Researcher: How does a small helical binder grip a site made largely of loops, where exposed backbone groups need hydrogen-bond partners and lie beside greasy side chains? The target is the methylated-DNA--protein-cysteine methyltransferase from Dickeya.

Target sequence: MATQQLDCPDSFPWRYADVTAADGCVTSVLFSNEQKPTRPDAVTQACCQQLQAYFAGQRTTFDLPLHQDATPFRRQVYARLLDIGYGVTRTYQQIAAAVGNPNGSRAVGMASSKNQISIIVPCHRVIATSGALTGYAGGLATKQWLLEHERRYAVSTATMSATIGAGADADAAPAGNRPL

Starting minibinder: SEIEGYEEELRRYRATVARLEARARRAGGARRALLEEVAFDLFLMIDTAAYGIRRYRRLQREGTPEGVRRKLADIREDFEFMRANLAIELARVQ

Here is the predicted structure of the unmutated complex.
Amino acid sequence: MATQQLDCPDSFPWRYADVTAADGCVTSVLFSNEQKPTRPDAVTQACCQQLQAYFAGQRTTFDLPLHQDATPFRRQVYARLLDIGYGVTRTYQQIAAAVGNPNGSRAVGMASSKNQISIIVPCHRVIATSGALTGYAGGLATKQWLLEHERRYAVSTATMSATIGAGADADAAPAGNRPL
Amino acid sequence: SEIEGYEEELRRYRATVARLEARARRAGGARRALLEEVAFDLFLMIDTAAYGIRRYRRLQREGTPEGVRRKLADIREDFEFMRANLAIELARVQ
């Protein structure tokens, strides 16, 4: 089992992202405030590099082998979470429908809260129908930070691609709650 | 203590969830569905906050004074965000 810690940005609610890998796969990304002894390998190094680029706003997708122990239902939920694009959100009801259980939004919420691979399996992108932030293992402040981070850099990337002469505020809200 | 205050706040929110569930049982149709949705959203908020408090209490036993202070600051911020999101949800079922 390999481990590595990445320093999070000063504005992030946590000091560290703790990466664990086993059998050539990333098995967890969790947050902490304490420095720990680590034993890095090539997989944890790649994960930390990609997470660092994500925090810098330079990476929107991940190319990493992933594995977390989960029931068949939880595996289906996590697969549908992985389909949610950067800067995009889905509701618990939308994910429930996508896994073939449209009445199962409560089970989706519980499955999302048990996700062990933060950011990369993007459970922060699932919200209530109202837009409210409801559950996140890393805390609601962390969920808010991640969503605002993605919104900012999705808009910033679009602004850099297109010349605009409009006001000082960032360009319009990100694409929002739309399927790809 | 400050943490005991947060625990009491969560107990009050659990009571609110119970009242929403009771209202839902007396309602029908779209009103019932909305009340059940809001009750579940609050349940998830409470579950997230309760988990944070459990981590704080573990740090009190096993962590450093700095780690404890930092986790308490995280909990303060989480409760501020939870209160705002809870207000959004409750407004839907006035």

Modeller: The binder's second helix lies along the target loop around T134. Its third helix runs from target W14 and N33, past target L140 and A141, to target S130. All structures and binding outcomes here are computational estimates, and none has been measured. Residues belong to the binder unless I call them the target's.

Researcher: With the start as the running best, what do D47K and Y51I do on the second helix?

Modeller: The variant is predicted to bind more weakly. D47 only grazes target S113, as Y51 does target A137. The variant cannot be placed reliably, and those faint contacts don't explain the loss.

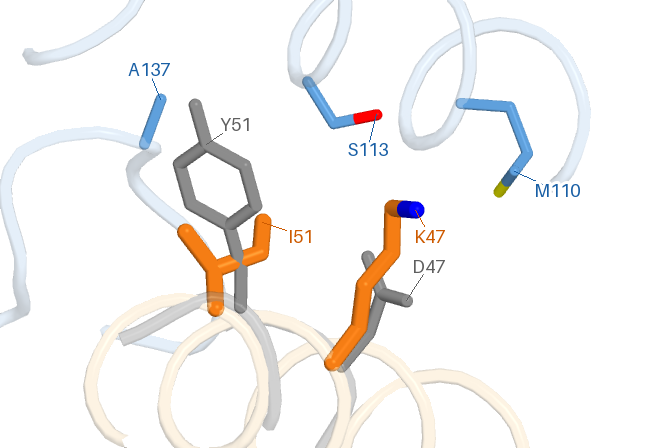
D47K and Y51I, with old side chains gray, new ones orange, and target M110, S113 and A137 blue. Only one of the repeated predictions is pictured each time, with dashes for its possible hydrogen bonds; only those that persist from model to model count as bonds in the text.

Researcher: What about Y51A with K71F?

Modeller: That pair underperforms in silico. K71, on the third helix, rests against target W14. The new arrangement is uncertain, so there is no evidence that phenylalanine stacks on that ring, and the two effects cannot be separated.

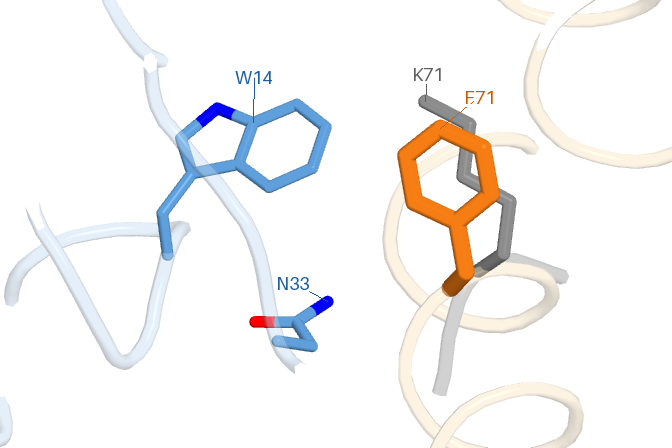
K71F with target W14 and N33.

Researcher: And M45D with D47S?

Modeller: These changes are expected to reduce affinity greatly. M45 lies against target T134, and their backbones share a hydrogen bond. No dependable model of the new complex emerges. Burying a carboxylate there could be costly, though D47S may contribute.

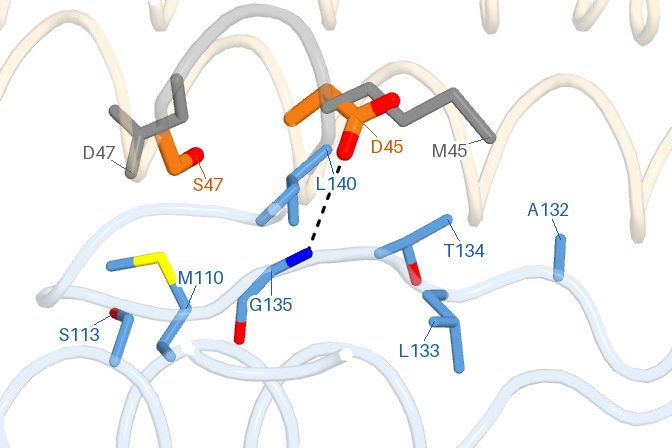
M45D and D47S with target S113, L133, T134 and L140.

Researcher: How does K71M fare alone?

Modeller: It is predicted to bind more weakly, with no clear placement. Methionine keeps roughly lysine's length but lacks its charge. One inference is that target W14 favors a nearby cation, as aromatic rings often do.

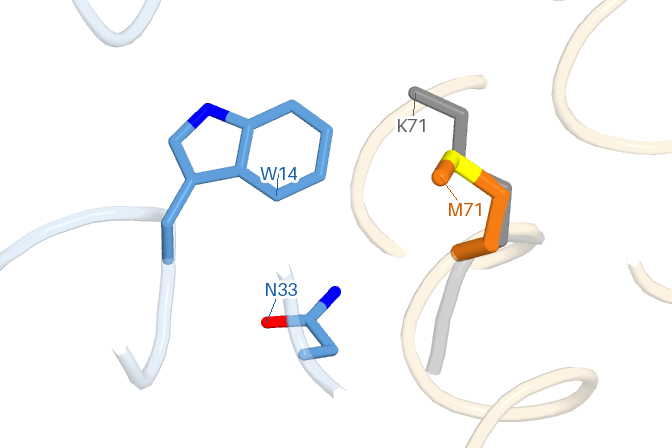
K71M with target W14 and N33.

Researcher: Further along the third helix, what does E77F do?

Modeller: It underperforms in silico. E77 touches target A141, while the phenylalanine's position is unresolved. An alanine may offer too little surface to repay a large, nonpolar ring.

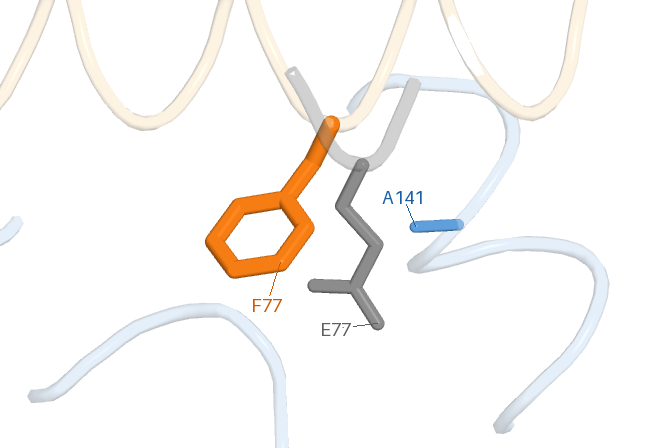
E77F with target A141.

Researcher: What happens with D41N, on the second helix?

Modeller: This variant is predicted to bind much more tightly and becomes the running best. Both side chains sit against target T134, so no new contact at this position explains the gain. Asparagine is nearly the same shape but neutral, and is probably easier to withdraw from water as the surfaces meet.

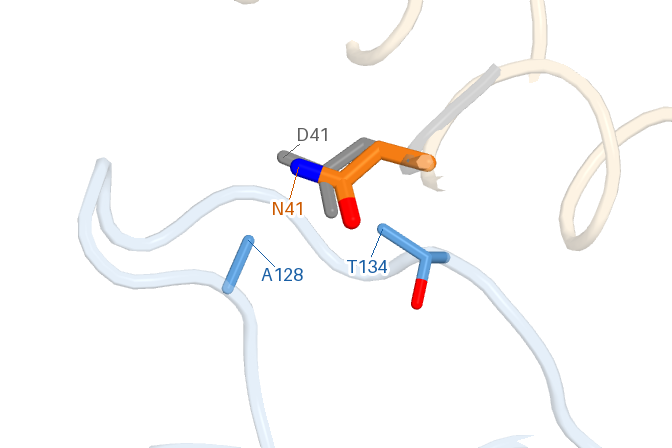
D41N with target A128 and T134.

Researcher: With N41 carried forward, what about R58Y and I88N?

Modeller: Much weaker binding is predicted. R58, on the second helix, has no lasting target contact, and I88, on the third, just brushes target S130 and A132. With no trustworthy placement for the variant, the contacts leave this drop unexplained.

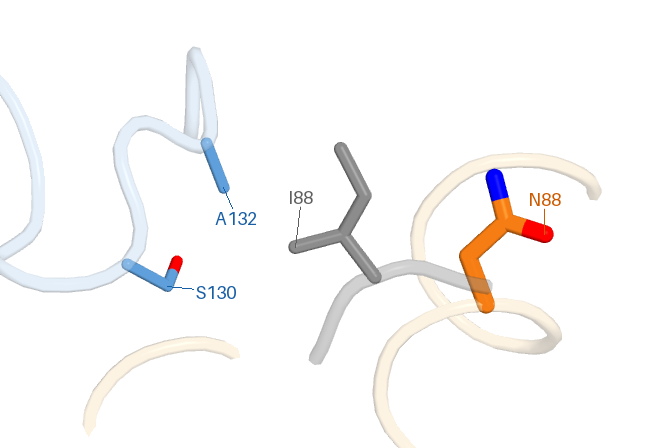
I88N with target S130 and A132.

Researcher: And K71M on this background?

Modeller: It is expected to reduce affinity sharply. The lysine beside target W14 is lost again, and again the complex is uncertain. Losses on two backgrounds strengthen the inference that a long, greasy chain is not enough here.

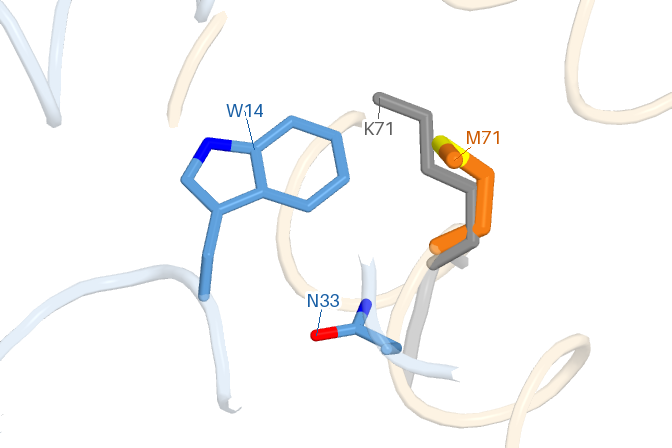
K71M laid onto the earlier design's pose, with target W14 and N33.

Researcher: What do L59Y and R70L do together?

Modeller: They underperform by a wide margin in silico. In the running best, L59 on the second helix meets target E34, and R70 on the third meets target R15 and N33. Neither replacement keeps a steady contact, and the binder sits differently. The original pair may help position this end, though their shares are unknown.

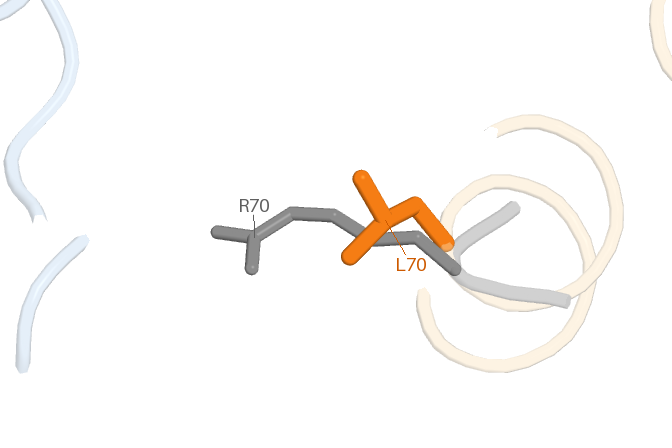
R70L with the old binder laid onto the new pose and no target residue near enough to draw.

Researcher: How about N41D with F81Q?

Modeller: The combination is predicted to bind more weakly. D41 still touches target T134. On the third helix, F81 lies against target A141 and Q144, whereas Q81 touches target L140 and hydrogen-bonds to target Q144. Restoring the charge at 41 is the likely cause, given the D41N result, so glutamine's own effect stays open.

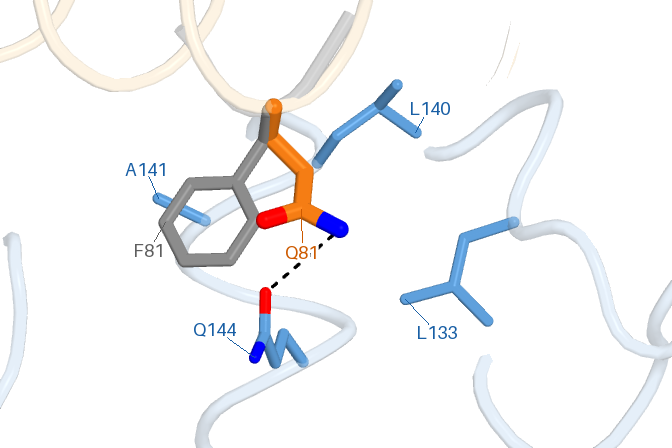
F81Q with target L133, L140, A141 and Q144.

Researcher: What about Y51K with D74I?

Modeller: These are expected to enhance affinity greatly, and both join the running best. Position 51 gives up its contact with target A137. On the third helix, D74's hydrogen bond to target N33 gives way to I74 nestling against target P13 and W14, and R70 gains a hydrogen bond to the backbone of target P13. Covering those two rings with a branched hydrocarbon is a plausible source of the gain, but neither change is tested alone.

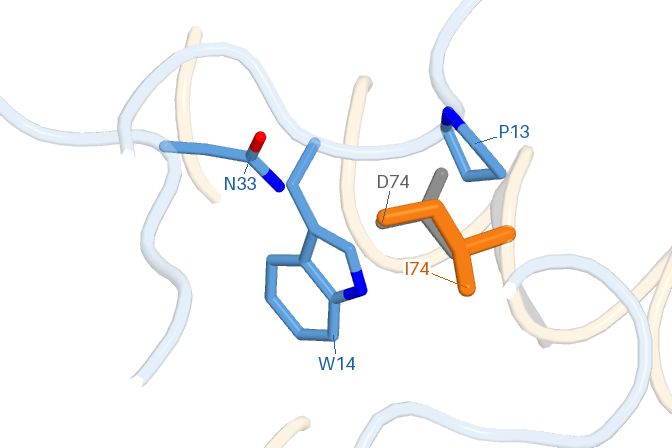
D74I with target P13, W14 and N33.

Researcher: From there, what do R70Q and K71Y do?

Modeller: The variant underperforms in silico. R70 hydrogen-bonds to target N33 and the backbone of target F12 and P13, while the shorter Q70 merely touches target N33. The salt bridge from E66 to target R15 also disappears. Y71 keeps contact with target W14, so the lost polar bonds, the missing lysine charge or both may be responsible.

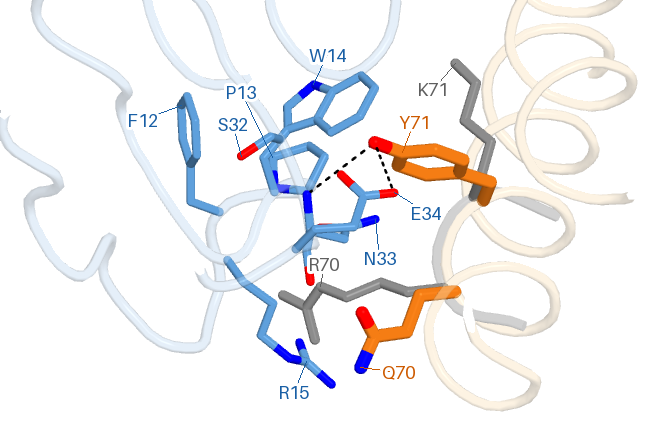
R70Q and K71Y with target F12, P13, W14, R15 and N33.

Researcher: And E77H?

Modeller: Predicted binding is about the same, so E77 stays. Either residue only skims target A141. This position appears peripheral and accepts another polar side chain, although phenylalanine fares worse on the starting design.

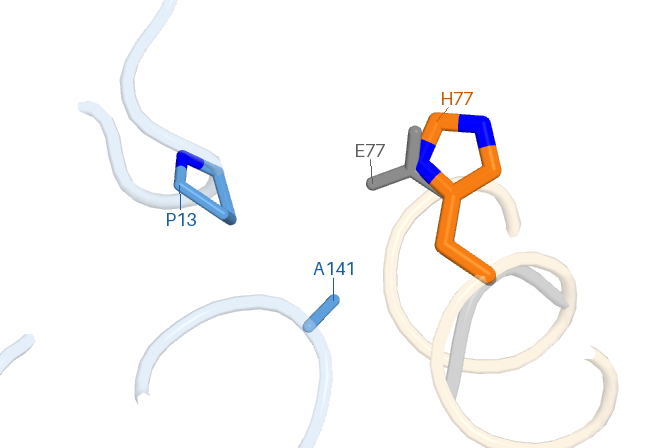
E77H with target P13 and A141.

Researcher: What does F43T do on the second helix?

Modeller: Expected affinity is essentially unchanged, and F43 is kept. Its glancing contact with target M110 vanishes, as does the bridge between E66 and target R15. Neither seems to contribute much here.

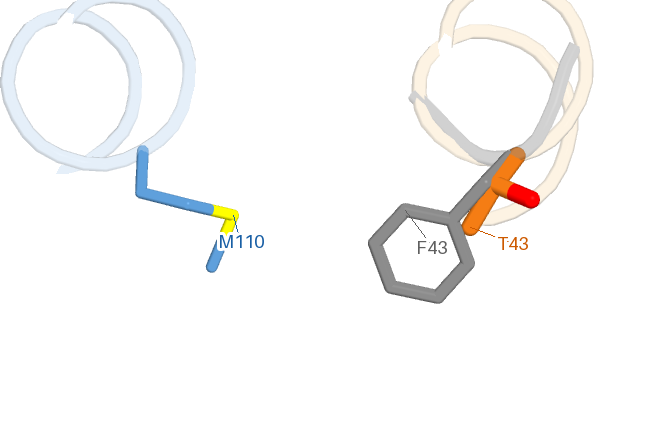
F43T with target M110.

Researcher: How does N85M fare on the third helix?

Modeller: It is predicted to bind more weakly. Both residues lie against target A132 and L133, but only asparagine hydrogen-bonds to the backbone of target L133. Methionine probably covers that polar group without giving it a partner.

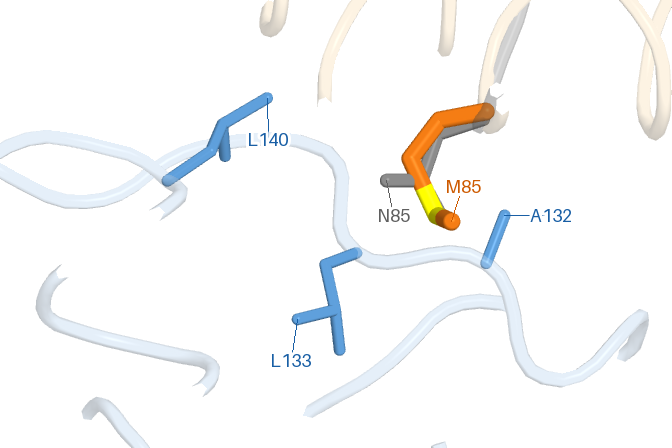
N85M with target A132, L133 and L140.

Researcher: A turn away, what about F81V?

Modeller: It outperforms the running best in silico and takes its place. Valine keeps phenylalanine's contacts with target L140, A141 and Q144. M82 now reaches target L140, while R70 loses its hydrogen bond to target N33. The smaller side chain may let the helix settle more snugly.

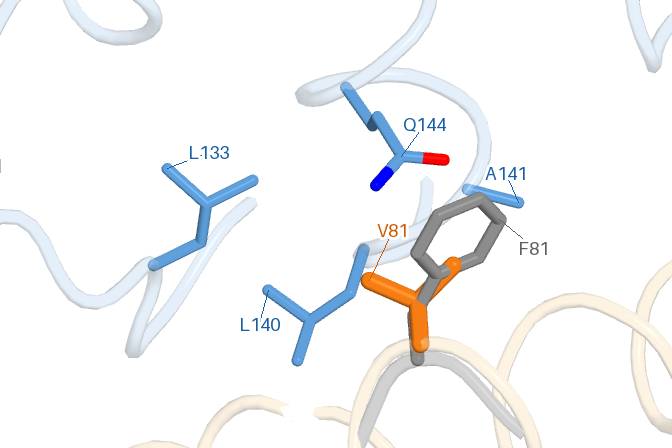
F81V with target L133, L140, A141 and Q144.

Researcher: And T64N, in the loop between those helices?

Modeller: It performs comparably in silico, so T64 remains. Threonine hydrogen-bonds to target E34 through both side chain and backbone, whereas asparagine hardly reaches it. R70 also loses its bonds to the backbone of target F12 and P13. These bonds appear dispensable, which cautions against blaming them alone for the result of R70Q with K71Y.

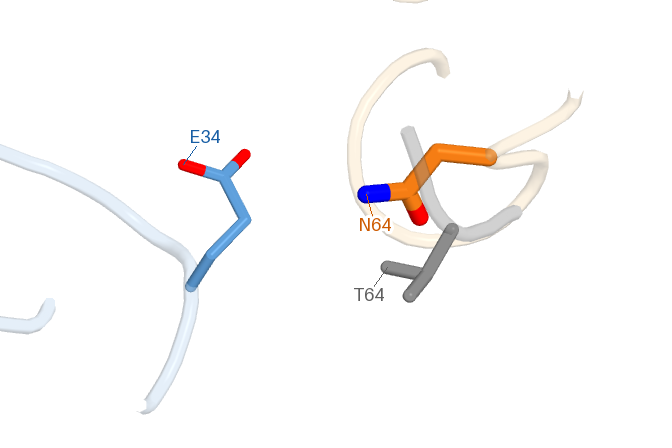
T64N with target E34.

Researcher: Which design comes out best overall?

Modeller: The one carrying D41N, Y51K, D74I and F81V. It is predicted to bind far more tightly than the start, and its interface is modelled with confidence.

Its sequence: SEIEGYEEELRRYRATVARLEARARRAGGARRALLEEVAFNLFLMIDTAAKGIRRYRRLQREGTPEGVRRKLAIIREDFEVMRANLAIELARVQ

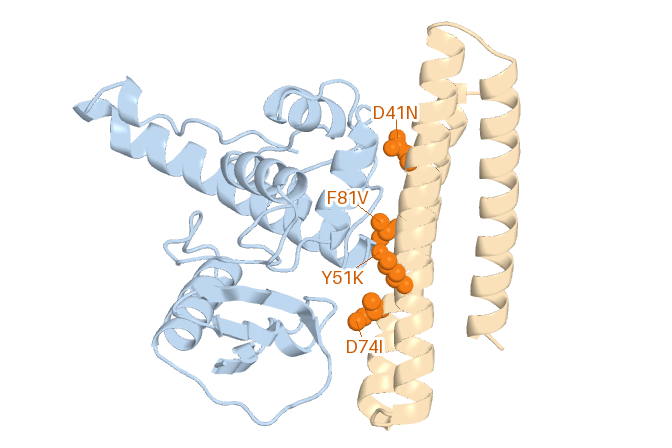
The whole final complex, with the target pale blue, the binder pale orange and side chains that differ from the start as orange spheres.

Researcher: So what does this target want from a binder?

Modeller: The predictions favor neutral side chains against target T134, most clearly asparagine over aspartate at 41, with L44 and M45 alongside. They also favor partners for the target's exposed backbone. N85's amide bonds to target L133, and M45's backbone to target T134. T48 bonds to target Y136 and D78 to target L140 and A141, though neither position is varied.

On the nonpolar patches, they favor compact, branched residues: valine at 81 beside target L140 and, at least together with K51, isoleucine at 74 against target P13 and W14. Lysine is preferred at 71, and arginine at 70 looks worth keeping, although that evidence comes from paired changes. Positions 43 and 64 show some freedom, as does 77 for histidine.

The predictions argue against acidic residues facing target T134, methionine at 71 or 85, and phenylalanine at 77. Hydrophobic side chains appear to pay where they fit a nonpolar surface, and to cost where they displace a useful charge or leave the target's backbone without a partner.